# Substitutions in a minibinder against a Bifidobacterium transcriptional regulator

The site on this Bifidobacterium transcriptional regulator posed a problem of mixed chemistry: its strands and loops set hydrophobic side chains among charged and polar groups. A 68-residue helical minibinder had to cover the former without leaving the latter buried and unpaired.

Target sequence: MSGLTHIEARRRILDMVPATPGWKRFEDVAQSSAHPPWIIIKFVQDGQLDTEALAVTTRLATLEIRVVGDTADGIGVICDKLCRTLHGAWPGRPFGRIVLDVDSGVYPSELVSTTTNLPYLMRVLRFRVNWAA

Starting binder: SEELERLFEQVQAWGLAAAGPRRAELSDDEFVDLAADVMPAPFQDLSPERVAELKRQFKAFLRRKRAQ

This is the structural model for those sequences.
């Protein structure tokens, strides 16, 4: 049985990220003409586990979601939804369960709101993902 | 073996991340089963006998780490 390619695994995982009404959704990089609020989703394969004692390789990846918005409370609502949906979730064979690894907390982004003249706020969630290859 | 030790360190780390503070509420047997659900590839496509043996080895690893 062939294992999943990176592209197939990425599609499966990105499909698990819940809808966030009112928040634009981008993969990898925000559109240059857009303004927050948004989420930016990245999926990066970052390793594997092999042993001679085991028949299958475990692929390892990170699902990173950068959440950018006007207020800490708005970001909190979105991050609560992301964590409740994704932490412990099972994407189906050949994946293991998704696990929250890093939560940055809220901090100022590099972007400044033209409405408030204040930085947009940002929070980064990183989830660990694994699958059998 | 050193390879199996490194694998078990990863399986433990994923299990601990999944369990969080509830780890203290789990027996070692319960934790081993949780960790195998979280990172199933090492246990996949093995006979039930080989899975049981690998889980026993992982449990021994957990006990040894606690003694350190």
């Amino acid at each position: 049985m062939s294992g999943l390619t990176h592209i197939e695994a990425r599609r499966r995982i990105l499909d698990m990220v819940p809808a966030t009404p009112g928040w634009k959704r981008f993969e990898d990089v925000a559109q240059s003409s857009a303004h927050p609020p948004w989420i930016i989703i990245k999926f990066v394969q970052d390793g594997q586990l092999d042993t001679e004692a085991l028949a299958v390789t475990t692929r390892l990846a990170t699902l990173e979601i950068r959440v950018v918005g006007d207020t800490a409370d708005g970001i909190g609502v979105i991050c609560d939804k992301l964590c409740r949906t994704l932490h412990g979730a099972w994407p189906g064979r050949p994946f293991g369960r998704i696990v929250l690894d890093v939560d940055s907390g809220v901090y100022p982004s590099e972007l400044v709101s033209t409405t408030t003249n204040l930085p947009y706020l940002m929070r980064v969630l990183r989830f660990r993902v694994n699958w059998a290859a | 073996s050193e390879e199996l030790e490194r694998l078990f360190e990863q399986v433990q780390a994923w299990g601990l991340a999944a369990a969080g503070p509830r780890r203290a509420e789990l027996s070692d047997d319960e934790f081993v089963d949780l960790a195998a659900d979280v990172m199933p590839a090492p246990f996949q496509d093995l006979s039930p006998e080989r899975v049981a043996e690998l889980k026993r080895q992982f449990k021994a690893f957990l006990r040894r780490k606690r003694a350190q």

All structures were predicted, and all effects on binding were computed from them rather than measured. Each variant was built on, and compared with, the running best, initially the starting binder. Substitutions always refer to the binder.

## A41G and L54E

Under A41G and L54E, predicted affinity went down. Binder A41, in helix 3, had rested against target T58 and A132, while binder L54, in helix 4, had grazed target L54. No reliable complex emerged, perhaps because both positions lost nonpolar surface.

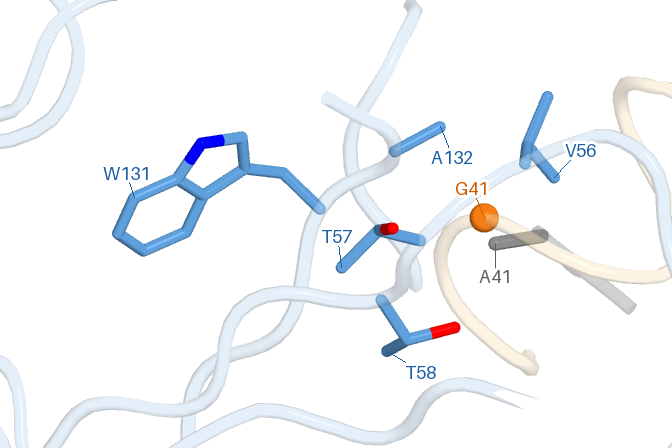
A41G overlaid on the earlier pose near target T58 and A132, with the old side chain gray, the new orange and target residues blue. Throughout, dashed lines are the polar contacts of just the one model drawn; the text counts only contacts that most of the models share.

## A13Q and A18V

What A13Q and A18V did was reduce modelled binding. These helix 1 alanines had lightly contacted target R128 and target H87 and V99, respectively. Larger side chains may have crowded the interface, but the variant's placement was too uncertain to tell.

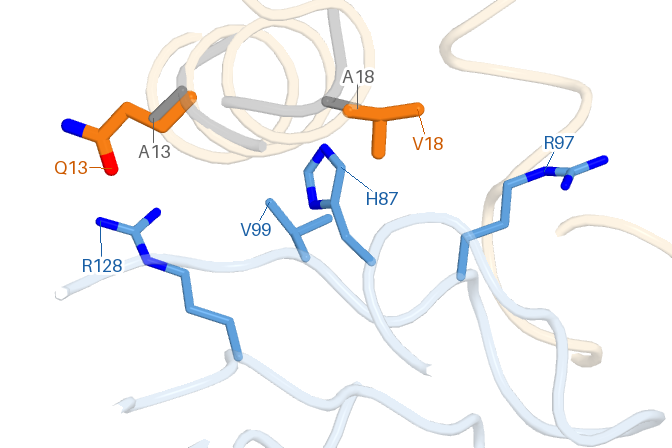
A13Q and A18V overlaid on the earlier pose near target H87, V99 and R128.

## D37S and A41I

With D37S and A41I, engagement was expected to be impaired. Serine removed a helix 2 charge near target R97, and isoleucine added branched bulk beside target T58 and A132. Either could explain why docking became unreliable.

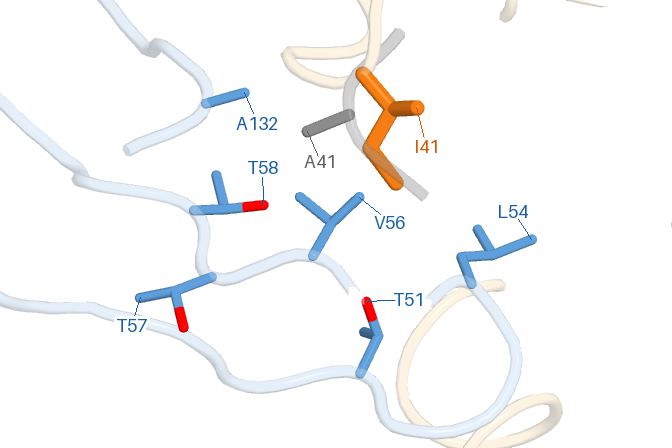
A41I near target T58 and A132.

## A13T and A41R

Under A13T and A41R, computed affinity fell. Alanines facing target R128 and the T58/A132 patch gave way to a branched residue and a long cation. No dependable pose remained, possibly for lack of room.

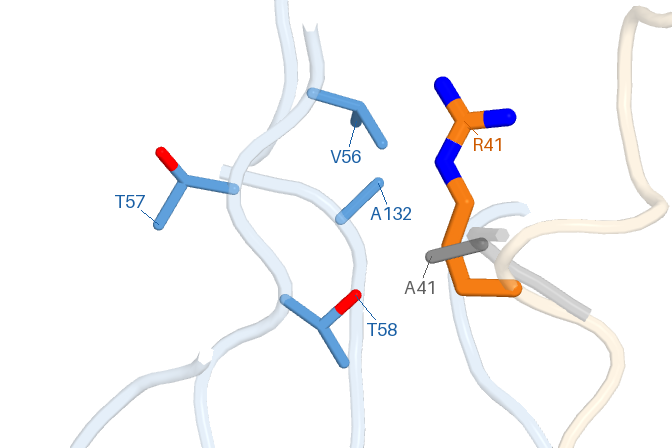
A41R near target V56, T58 and A132.

## W14L and M39S

The effect of W14L and M39S was to weaken predicted binding. Binder W14, in helix 1, had covered target L60, V99 and R128 through N130, and loop residue M39 had met target L49 and N130. Shrinking both plausibly sacrificed hydrophobic burial, and the complex became uncertain.

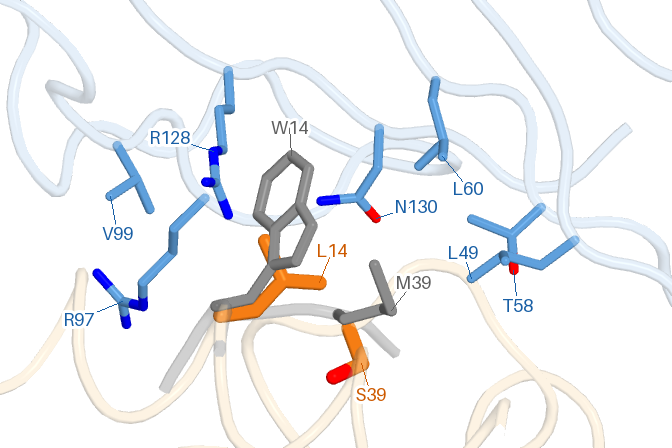
W14L and M39S overlaid on the earlier pose near target L49, L60, V99 and N130.

## E3H and Q44V

With E3H and Q44V, engagement was predicted to be roughly preserved. Binder E3, in helix 1, had hydrogen-bonded to the target E52 backbone while lying near its like charge; histidine leaned on target T51 instead. In helix 3, valine lost Q44's faint contacts with target R93 and A132. Lost contacts and relieved repulsion may have balanced, and the starting binder remained the running best.

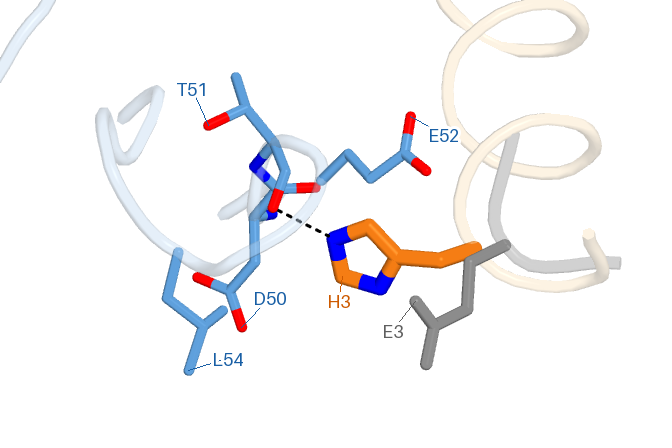
E3H near target T51 and E52.

## L7R and A41I

Under L7R and A41I, modelled affinity declined. Binder L7, in helix 1, had nestled against target L49, T51 and L54, a largely nonpolar setting seemingly ill suited to arginine. Isoleucine again enlarged position 41, so the loss of a credible pose could not be assigned to either.

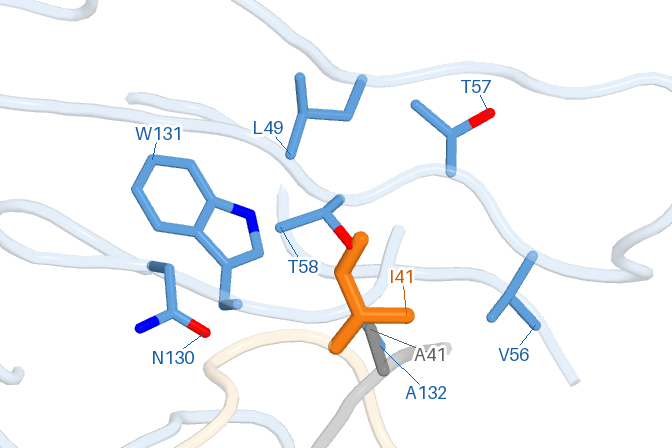
A41I overlaid on the earlier pose near target T58, W131 and A132.

## W14Y and A18T

What W14Y and A18T did was lower predicted binding. Both introduced hydroxyl groups where the original residues had approached target V99. Burying these without partners may have been costly, although no trustworthy complex was available to show it.

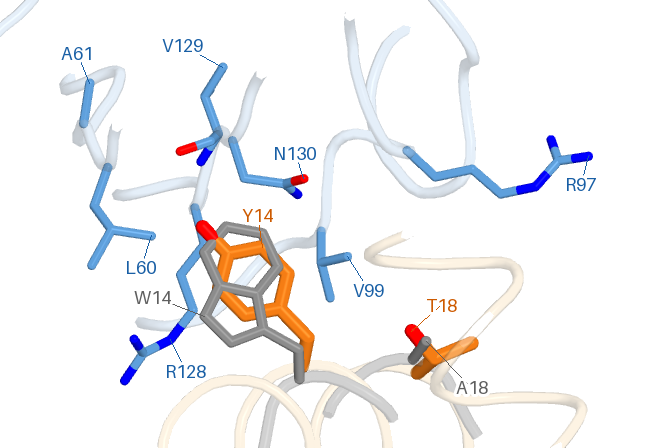
W14Y and A18T near target L60, V99 and R128.

## W14F and V38A

With W14F and V38A, engagement was expected to be greatly enhanced. Phenylalanine retained tryptophan's contacts with target L60, V99 and R128 through N130. In helix 2, A38 gave up valine's packing against target R97 but kept the backbone hydrogen bonds to R97 and N130.

Binder D37 gained a salt bridge to target R97, and binder Q10 reached target L60, while binder M39 and P40 lost target L49 and F95, respectively. The smaller side chains may have let the binder settle more favorably. Both were carried forward.

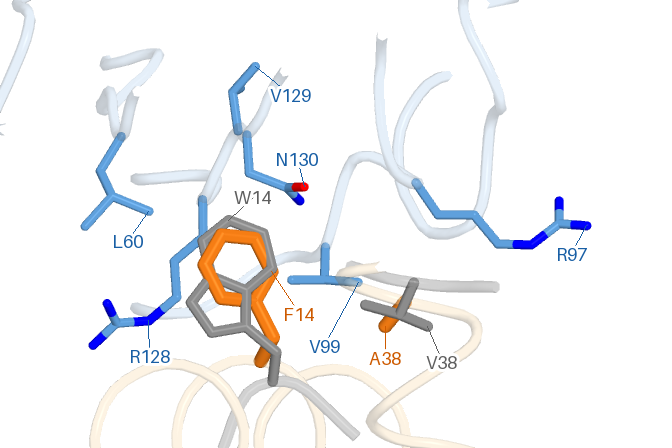
W14F and V38A near target L60, R97, V99 and N130.

## L7M and A41N

Under L7M and A41N, predicted affinity rose sharply. Binder L7 by then only brushed target L49 and L54, and methionine similarly brushed L49 and T51. N41 kept alanine's contact with target A132, while binder E3 lost a contact with target T51. These small shifts did not explain the gain. The variant became the running best.

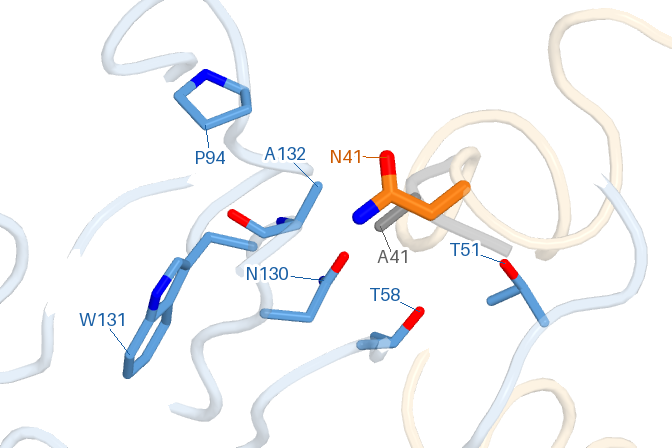
A41N near target T58, N130 and A132.

## R6M and A13E

The effect of R6M and A13E was a large drop in computed binding. In helix 1, R6 had skimmed target L49 and A13 had lain against target R128. Glutamate might have paired with that arginine, yet no convincing complex formed.

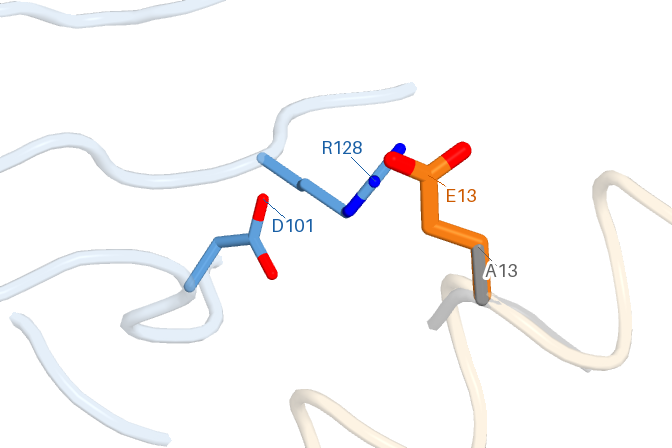
A13E overlaid on the earlier pose near target D101 and R128.

## Q44I and R50H

With Q44I and R50H, engagement was expected to be severely impaired. Binder Q44 had only grazed target A53, but R50, in helix 4, had formed a salt bridge with target E52. Mostly neutral histidine would replace that pairing poorly, a possible reason the pose became uncertain.

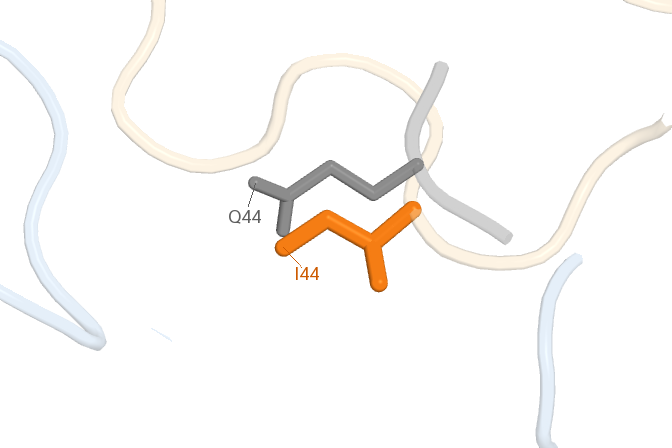
Q44I overlaid on the earlier pose, with no target residue close enough to draw.

## F14L and D37W

Under F14L and D37W, modelled affinity fell steeply. The binder adopted a different pose: L14 merely brushed target V77, and W37 met target P18, T20, I78 and K81, hydrogen-bonding to the last through backbone. Removing both the aromatic contact around target V99 and the salt bridge to target R97 probably undermined the original placement.

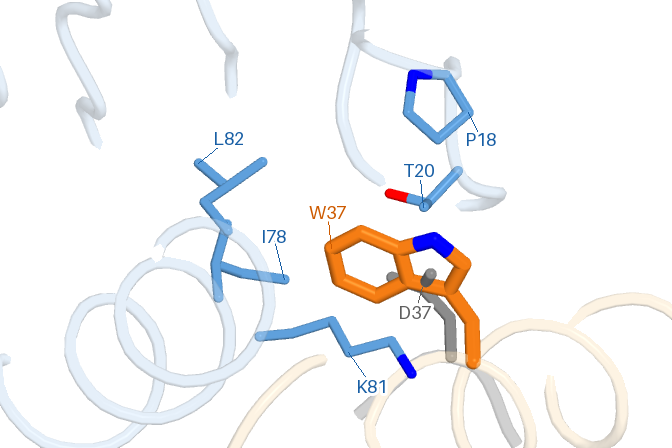
D37W near target P18, T20, I78 and K81, with the old binder overlaid on the new pose.

## A17N and L54F

What A17N and L54F did was greatly reduce predicted binding. Binder A17, in helix 1, had sat against target V99 and D101, while binder L54 had marginally contacted target E52. Both replacements were larger and may have fitted poorly; no reliable pose was obtained.

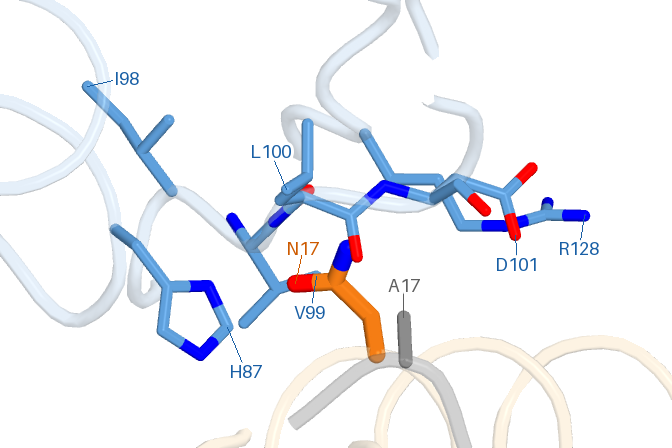
A17N overlaid on the earlier pose near target V99 and D101.

## P40G and N41A

With P40G and N41A, engagement was predicted to be enhanced. P40, in helix 3, had contacted target G96, and N41 target A132. G40 and A41 instead both made backbone hydrogen bonds to target N130, and alanine fitted against N130 and W131. Replacing proline frees a backbone NH, which may have helped.

Binder E3 regained target T51 and its hydrogen bond to the E52 backbone, and binder M7 settled onto target L49. Both substitutions were carried forward.

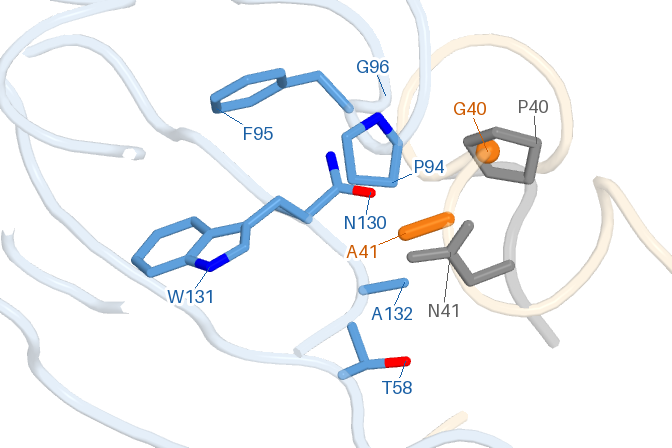
P40G and N41A near target G96, N130 and W131.

## D37R and A41L

Under D37R and A41L, computed affinity dropped heavily. Arginine replaced the acidic partner of target R97 with a like charge, and leucine added bulk where alanine had met target N130 and W131. Repulsion or crowding could account for the unreliable docking.

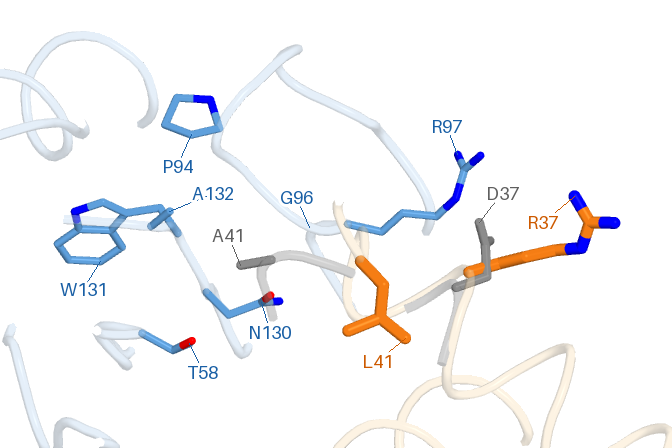
D37R and A41L overlaid on the earlier pose near target R97, N130 and W131.

## Q10T and D37E

The effect of Q10T and D37E was to reduce predicted binding. T10, in helix 1, still met target L49 and L60, and E37 kept the salt bridge to target R97. Binder P42 gained contact with target L54, but binder E3 lost its hydrogen bond to the target E52 backbone. Altered side-chain lengths may have shifted the fit, though the contacts offered no clear explanation.

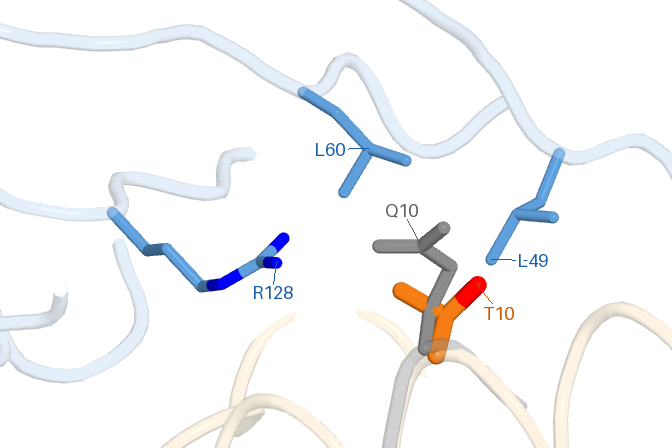
Q10T near target L49, L60 and R128.

## The final design

The best design was the P40G and N41A variant, which differed from the start by L7M, W14F, V38A and P40G. Its interface was modelled with confidence, and its predicted binding was far better than the starting binder's.

Final binder: SEELERMFEQVQAFGLAAAGPRRAELSDDEFVDLAADAMGAPFQDLSPERVAELKRQFKAFLRRKRAQ

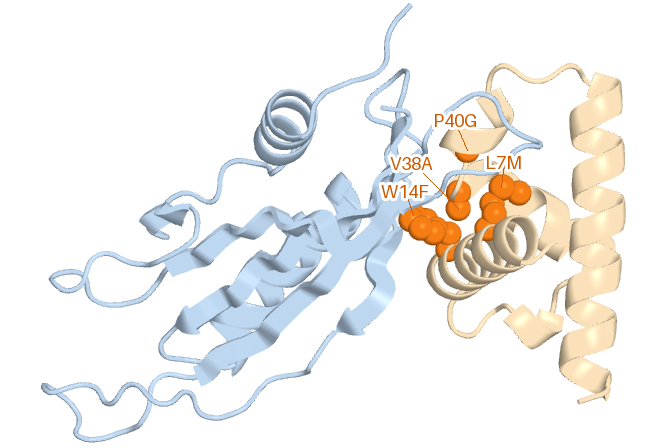
The final complex, with the target pale blue, the binder pale orange and side chains differing from the start as orange spheres.

## What the target wanted from a binder

Because substitutions came in pairs, individual preferences remained inferences. Along helix 1, the predictions favored phenylalanine at binder position 14 over target L60, V99 and R128, flanked by alanines at 13, 17 and 18. Binder M7 and Q10 covered target L49 and, respectively, L54 and L60.

They also favored aspartate at binder position 37 opposite target R97, and small residues at 38, 40 and 41, whose backbones hydrogen-bonded to target N130. Asparagine was also accommodated at 41. In the final model, binder Q44 and D45 added a hydrogen bond and a salt bridge with target R93.

Changes to avoid, each seen only alongside another, were leucine or tyrosine at binder position 14, arginine at 7, enlargement of the helix 1 alanines, replacement of D37 or R50, and glycine or a bulky side chain at 41.